Side-chain replacements in a nanobody against a bacterial UPF0175 family protein

The starting design is a nanobody modelled against a bacterial UPF0175 family protein, with its CDRs spread over a target loop and the neighbouring helices.

Target: MNIDIQLQLPESIFSTLHKGKDEIATLLKLCTAVKLYELQQLSQERAAELADMTRTEFLLALRDFKISPYQYSFDDAKQEVKAIIGR

Starting design: QVQLQESGGGSVQAGGSLKLSCAASGRSLSGYRIGWFRQAPGQDREFVATIHPLGPALYADSVKGRFTISRDNAKNTGYLQMNSLKPEDTAVYYCAAIPVSKRPYEGNYAYWGQGTQVTVSS

Computed backbone of the complex, before any changes:
């Protein structure tokens, strides 16, 4: 179950970043998830959920923020690919 | 509402390369994963690769290191660069899209292209 929230953002942010509403919303959720994970406020799974990502996608995204995914394993990556395939 | 059109398929010798494109119209894919699937005659459709709008990409083991998925959100287009092609890569390749809010199981992909043939001869 998802809860909707409404945010007002300066128009200049969209033009500066060259992003539309959906992209900004996705980016906000990722940045929030990454920071709350770094601050140990969210588990890896809950942060991935907030970001609309699988665990593996989220851990790959953490590399761009130079944050250690100290509980991640390559077995987790294999399990996610199997889930996409439907196995 | 969203229409996906693949292009870039064709015939190539083993070891060669092709780049597939998936152009979307009707709606922006900025909130969607773009995925590539393929189906050879008499076989089940199989997952190839998927890319999140923010960049993370996942690949089937059979194509890792040889294929690269990418996207250009401004052009509303996804790409699949296929290198070191083998005869077993011969298939119809489909692009597909799924909202990021849904789990990326194959059955959840909401929009599918018509497919483009890739043929790799030995």
């Amino acid at each position: 179950m998802n809860i909707d929230i409404q945010l007002q953002l300066p128009e200049s942010i969209f033009s500066t970043l060259h992003k539309g509403k959906d992209e900004i919303a996705t980016l906000l959720k990722l940045c929030t998830a990454v920071k709350l994970y770094e601050l140990q406020q969210l588990s890896q799974e809950r942060a991935a959920e907030l970001a609309d990502m699988t665990r593996t996608e989220f851990l790959l995204a953490l590399r761009d923020f130079k944050i250690s995914p100290y509980q991640y394993s390559f077995d987790d990556a294999k399990q996610e690919v199997k889930a996409i395939i439907g196995r | 509402q969203v229409q996906l059109q693949e292009s870039g398929g064709g015939s190539v010798q083993a070891g060669g390369s092709l780049k597939l494109s998936c152009a979307a119209s009707g709606r922006s894919l900025s909130g969607y994963r773009i995925g590539w699937f393929r189906q050879a005659p008499g076989q089940d459709r199989e997952f190839v690769a998927t890319i999140h709008p923010l960049g993370p990409a996942l690949y089937a083991d059979s194509v890792k290191g040889r294929f690269t998925i990418s996207r250009d959100n401004a052009k509303n287009t996804g790409y699949l660069q296929m290198n070191s092609l083998k005869p077993e890569d011969t298939a119809v390749y489909y692009c597909a899209a799924i909202p990021v809010s849904k789990r990326p199981y194959e059955g959840n992909y909401a929009y599918w292209g018509q497919g483009t043939q890739v043929t790799v001869s030995s």

Numbering is sequential along each chain and follows no antibody scheme. The binder's R33 (CDR1) and H52 (CDR2) both hydrogen-bond to the backbone of target D52. R33 also forms a salt bridge with target E57, while H52 rests against target M53 and E57. CDR2 adds L54, P56 and L58 across a patch of mostly helical target residues, and S30 in CDR1 meets target E23. In CDR3, V100 and P104 touch the target loop at D52 and T54. P104, Y105, E106 and framework F47 also reach the target's C-terminal stretch around I84.

All structures and binding effects here are computed rather than measured, and they may be mistaken. Each candidate is built from, and compared with, the best design so far, called the reference.

1. There is reason to expect that T50L+L58M makes binding much weaker. In the reference, these CDR2 residues have different roles: T50 only grazes target I84, while L58 lies against T56 and E57 on a target helix. The candidate has no reliable pose, so its new contacts cannot be read, and neither replacement is kept.

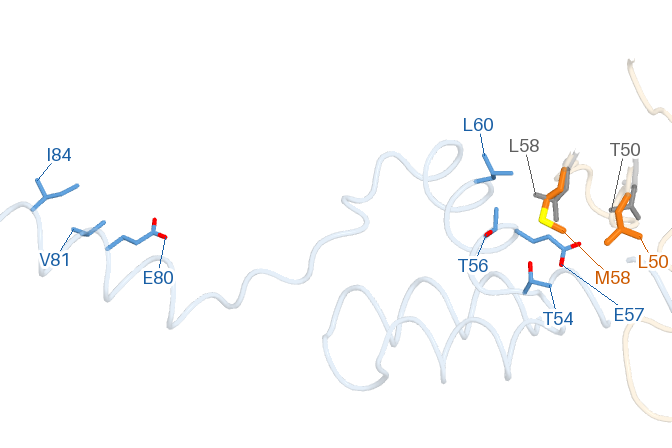
T50L+L58M near target T56, E57 and I84, with old side chains in gray, new ones in orange and target residues in blue. The close-ups each come from a single predicted structure, whose polar contacts are dashed; the discussion ignores those that don't recur across predictions.

2. Taken as a whole, the L58I+P104D+Y105F variant is predicted to bind less tightly than the reference. It alters the CDR2 contact with target T56 and E57, along with the CDR3 contacts of P104 with target T54 and I84 and of Y105 with target A83. Trading proline for a charged residue might unsettle CDR3, but the pose is too uncertain to tell. The starting design stays.

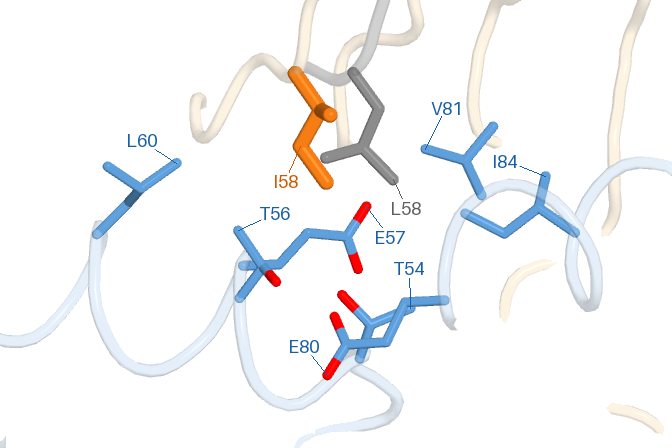
L58I beside target T54, T56, E57 and L60.

3. Within the binder, the A57L+Y59V change decreases predicted affinity. Both residues sit in CDR2 at the margin of the interface, A57 just reaching target L60 and Y59 just reaching target V81. Such light contacts do not explain the loss, and no dependable pose emerges. Both replacements are dropped.

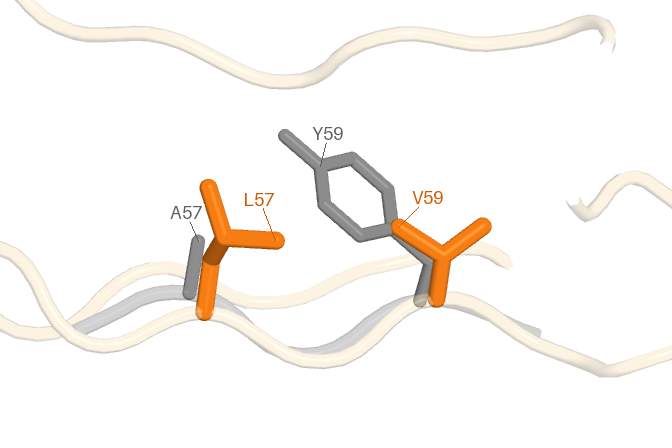
A57L+Y59V, with no target residue close enough to be drawn.

4. We can expect P56Y+S101R to make binding stronger. In CDR2, Y56 keeps the proline's contacts with target M53, L60 and A61, gives up target E57, and extends to target D64, with which it forms a hydrogen bond. Tyrosine plausibly suits this spot because its ring covers nonpolar surface while its hydroxyl can meet the acidic edge. In CDR3, R101 leans on target D52, which serine hardly reached. Elsewhere, binder S30 gains a hydrogen bond to target D22, and binder L54 loses its packing against target M53. The two replacements cannot be credited separately, and both enter the new reference.

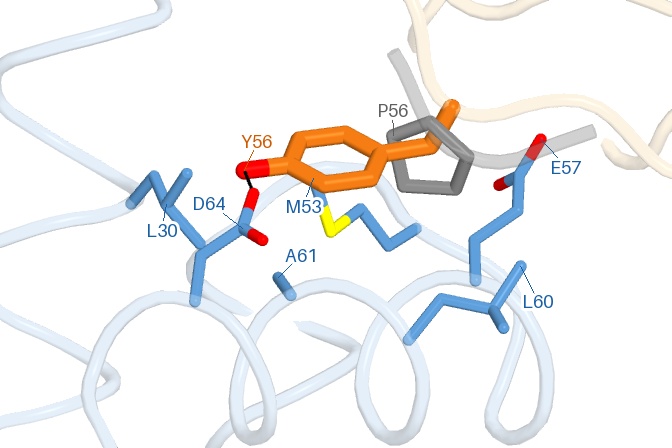
P56Y among target M53, E57, L60, A61 and D64.

5. By the prediction, the G31Q+P104Y variant may well bind less tightly than the reference. Where G31 in CDR1 only skims target D22, glutamine lies against it and hydrogen-bonds to its backbone and to target T26. In CDR3, however, Y104 has no lasting contact in place of the proline's with target T54. Binder R101 gains a salt bridge to target D52 but also nears the positive target K29. The lost packing or that repulsion may outweigh the added bonds, and the candidate is set aside.

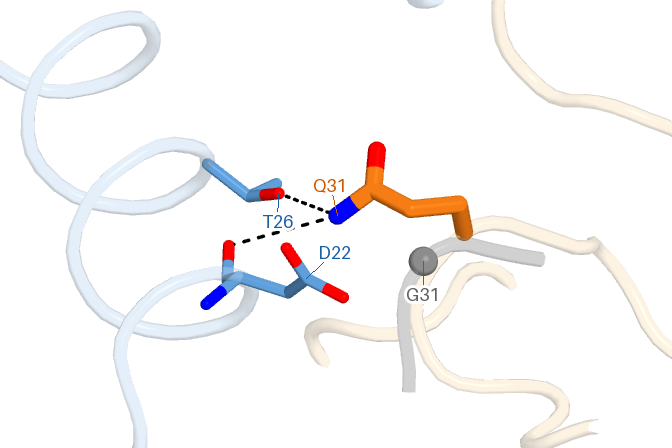
G31Q next to target D22 and T26.

6. The H52Q+L58W change sharply decreases the binder's computed affinity. H52 is central in the reference, bonding to the target D52 backbone and touching target M53 and E57, with L58 alongside on target T56 and E57. Glutamine may not reproduce the ring's fit, and tryptophan may be too bulky, but without a trustworthy pose both remain guesses. The reference holds.

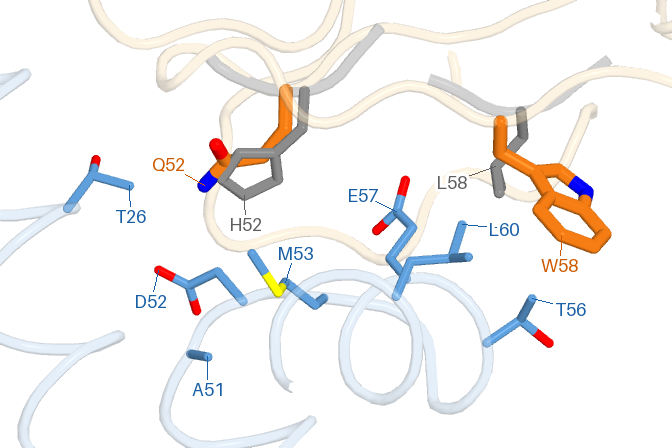
H52Q+L58W with target D52, M53, T56 and E57.

7. There is reason to expect much weaker binding from L54V+R101K+P104N. Three contacts are altered at once: L54 in CDR2 with target T26 and L30, and R101 and P104 in CDR3 with target D52 and T54, respectively. The candidate cannot be placed with confidence, so the cause is unresolved, and nothing is carried forward.

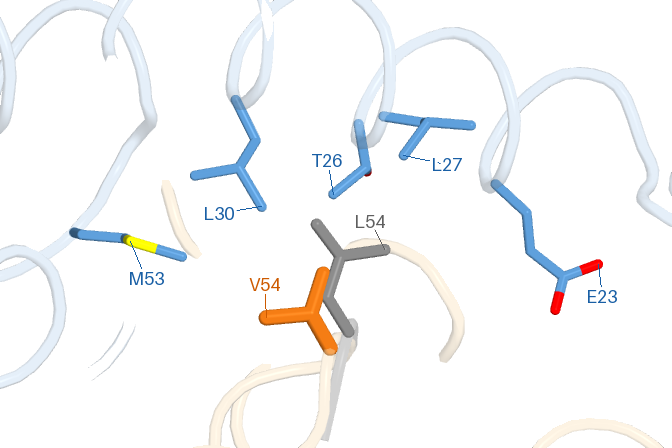
L54V facing target T26, L27, L30 and M53.

8. Taken together, Y56L+A57S gives a variant predicted to bind far less tightly than the reference. Leucine cannot supply the side-chain hydrogen bond that Y56 makes to target D64, and serine puts a polar group where A57 brushes target L60. Either could hurt, though there is no secure pose to confirm it. Y56 and A57 stay.

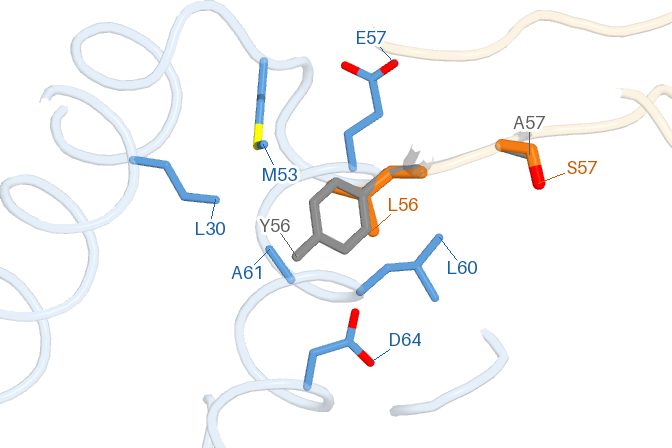
Y56L+A57S near target M53, L60, A61 and D64.

9. Within the binder, the S30R+R101T change greatly decreases modelled affinity. It removes the serine that hydrogen-bonds to target D22 and shortens the side chain lying against target D52. An arginine near the acidic target D22 and E23 looks attractive on charge alone, yet the candidate finds no convincing pose. The reference is unchanged.

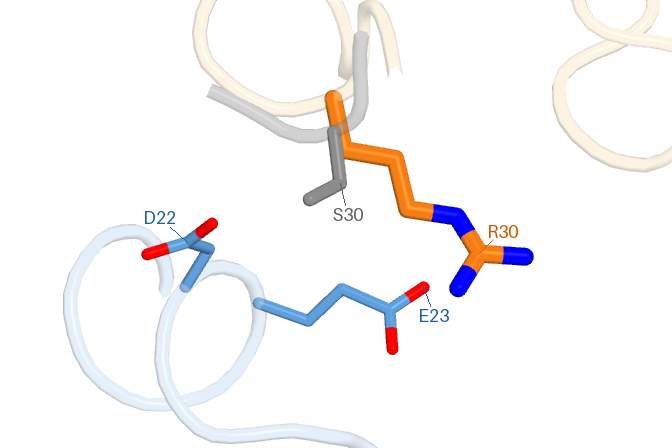
S30R beside target D22 and E23.

10. We can expect R33K+L54M+R101H to make binding much weaker. In the reference, R33 engages both the backbone of target D52 and the carboxylate of target E57. Lysine keeps the charge but lacks the broad guanidinium group, so it may not manage both. The residues touching target T26 and L30 (L54) and target D52 (R101) change too, and the new pose is unreliable, so the blame cannot be assigned. None is kept.

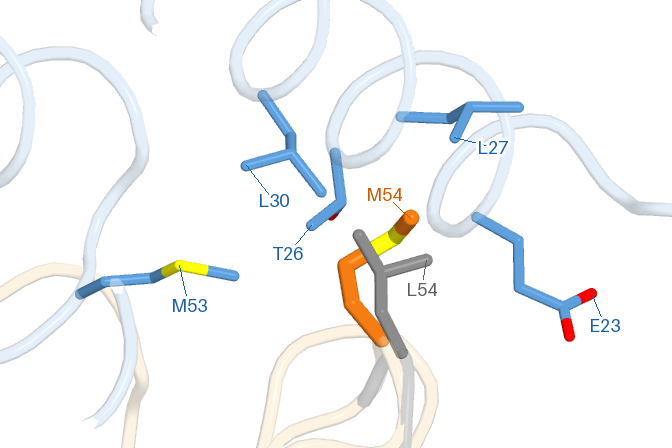
L54M near target T26, L30 and M53, with the variant laid onto the earlier design's pose.

11. In the model, the Y56I+G107D variant may well bind less tightly than the reference. I56 still covers target L60 and A61 and picks up target E57, but it loses target M53 and D64, hydrogen bond included. Position 107 in CDR3 has no persistent contact before or after. This suggests that nonpolar bulk at 56 is no substitute for tyrosine's reach and hydroxyl, although the added negative charge could also matter. The candidate is dropped.

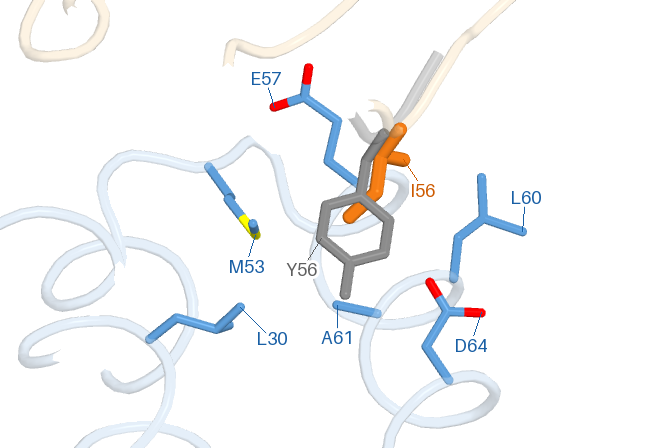
Y56I among target M53, E57, L60, A61 and D64.

12. The L54M+R103F change decreases the binder's predicted affinity. M54 keeps target T26 and L30 and adds target M53, while position 103 in CDR3 makes no stable contact in either form. Elsewhere, framework N73 loses a hydrogen bond to target E23, and binder P104 leaves target T54. Binder R101 again pairs with target D52 while approaching target K29. The extra packing may come at the expense of the surrounding fit, and the reference stands.

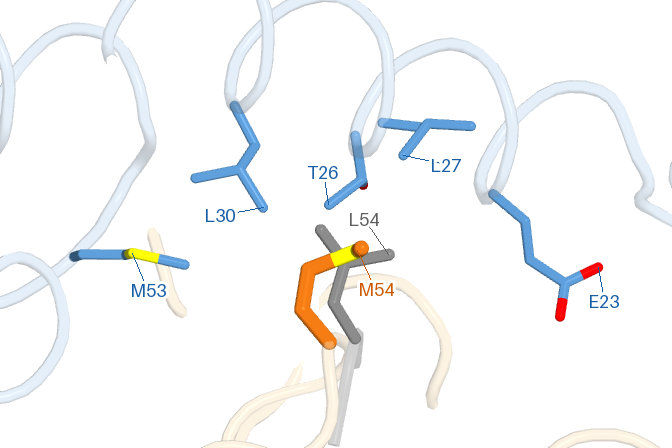
L54M facing target E23, T26, L30 and M53.

13. There is reason to expect that G31A+L54A+L58I makes binding stronger. A31 now rests against target D22, and I58 keeps the leucine's contacts with target T56 and E57. A54 only grazes target T26, L30 and M53, and binder R101 comes close to the like charge of target K29, so the contacts alone do not readily explain the gain. Perhaps a small residue at 54 lets its neighbours settle better. All three replacements pass into the new reference.

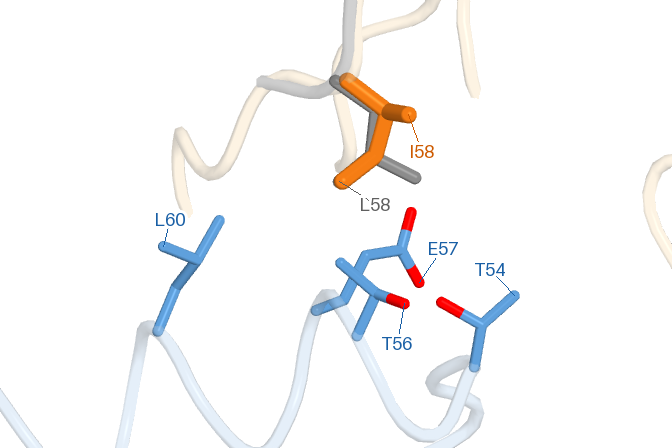
L58I against target T54, T56, E57 and L60.

14. Taken as a pair, V100A+E106I gives a variant predicted to bind more tightly than the reference. Both sites are in CDR3. A100 largely withdraws from target D52, and position 106, whose starting backbone bond to target I84 is already gone, has no regular contact as either residue. Binder R101 is no longer near target K29, though binder S30 loses its hydrogen bond to target D22. Relief of that repulsion may help, as might one less negative charge facing an acidic target. This candidate becomes the reference.

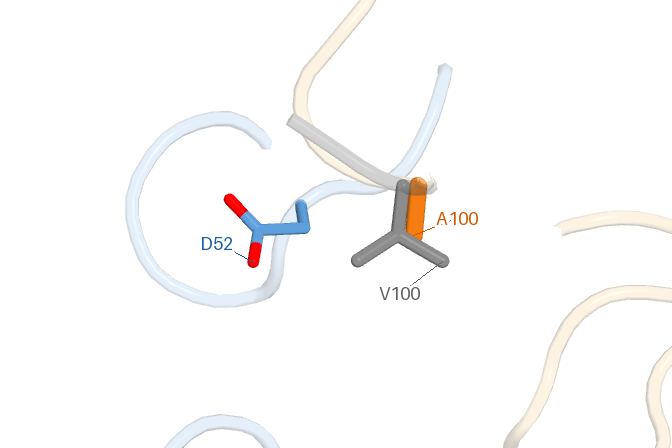
V100A next to target D52.

15. Within the binder, the S30T+I58L change decreases computed affinity. T30 touches target E23 as well as D22, but its neighbour A31 loses contact with target D22. Leucine at 58 meets the same target T56 and E57 as isoleucine. The added methyl group may displace CDR1, or isoleucine may fit more snugly, and this pairing cannot distinguish the two. S30 and I58 stay.

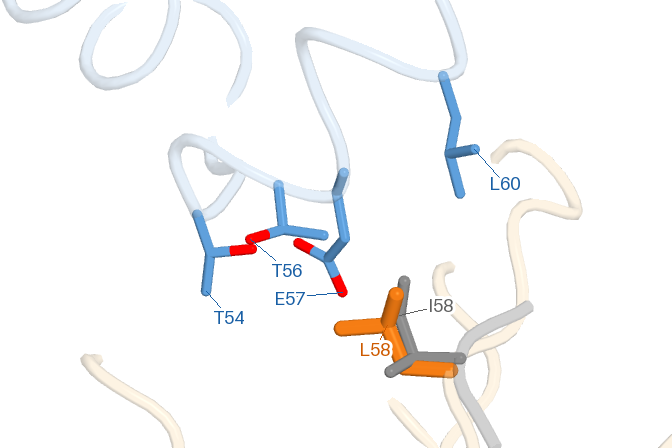
I58L against target T54, T56, E57 and L60.

16. We can expect H52N+A57E to make binding much weaker. Asparagine may be too short to reproduce the histidine's contacts with target D52, M53 and E57. Glutamate, replacing an alanine that skims target L60, brings negative charge toward a target helix that already carries E57 and D64. With no credible pose these are only inferences, and neither replacement is kept.

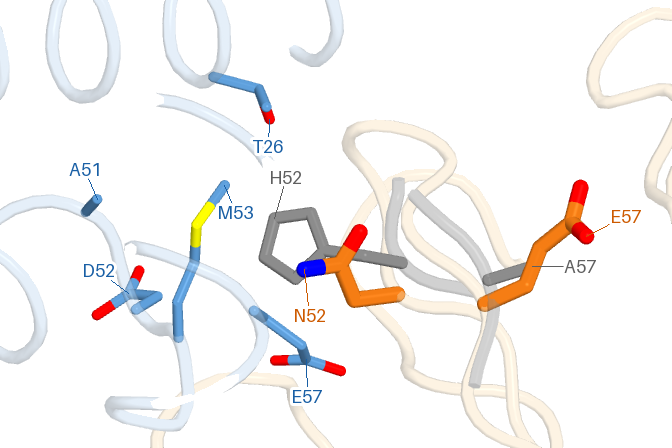
H52N+A57E with target A51, D52, M53 and E57.

The best design overall is candidate 14, which carries G31A+L54A+P56Y+L58I+V100A+S101R+E106I. It is predicted to bind far better than the starting design, and its interface is modelled with moderate confidence.

Final design: QVQLQESGGGSVQAGGSLKLSCAASGRSLSAYRIGWFRQAPGQDREFVATIHPAGYAIYADSVKGRFTISRDNAKNTGYLQMNSLKPEDTAVYYCAAIPARKRPYIGNYAYWGQGTQVTVSS

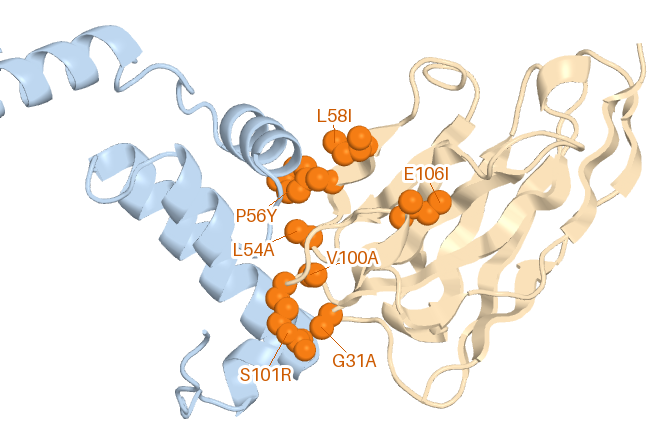
The whole final complex, with the target in pale blue, the binder in pale orange and the side chains that differ from the start as orange spheres.

The predictions favor a binder centred on the target's D52 to T54 loop and the helix that follows it. Arginine at binder position 33 and histidine at 52 hold the loop backbone and target E57. Tyrosine at 56 spans the nonpolar target M53, L60 and A61 and bonds to target D64, while a medium-sized aliphatic residue at 58, isoleucine in the best design, covers target T56 and E57. At the edges, the small S30 and A31 fit against target D22, framework N73 bonds to target E23, and P104 rests on target T54. The starting contacts with the target's C-terminal stretch are absent from the final interface, and alanine suffices at binder positions 54 and 100.

The predictions disfavor candidates that replace binder R33, H52 or P104, exchange Y56 for an aliphatic residue, or enlarge S30 or A57. Every candidate combines replacements, so these are tendencies rather than isolated effects. Overall, the predictions favor preserving the polar anchors and keeping the side chains at 30, 31 and 54 compact over adding contacts that cost others nearby.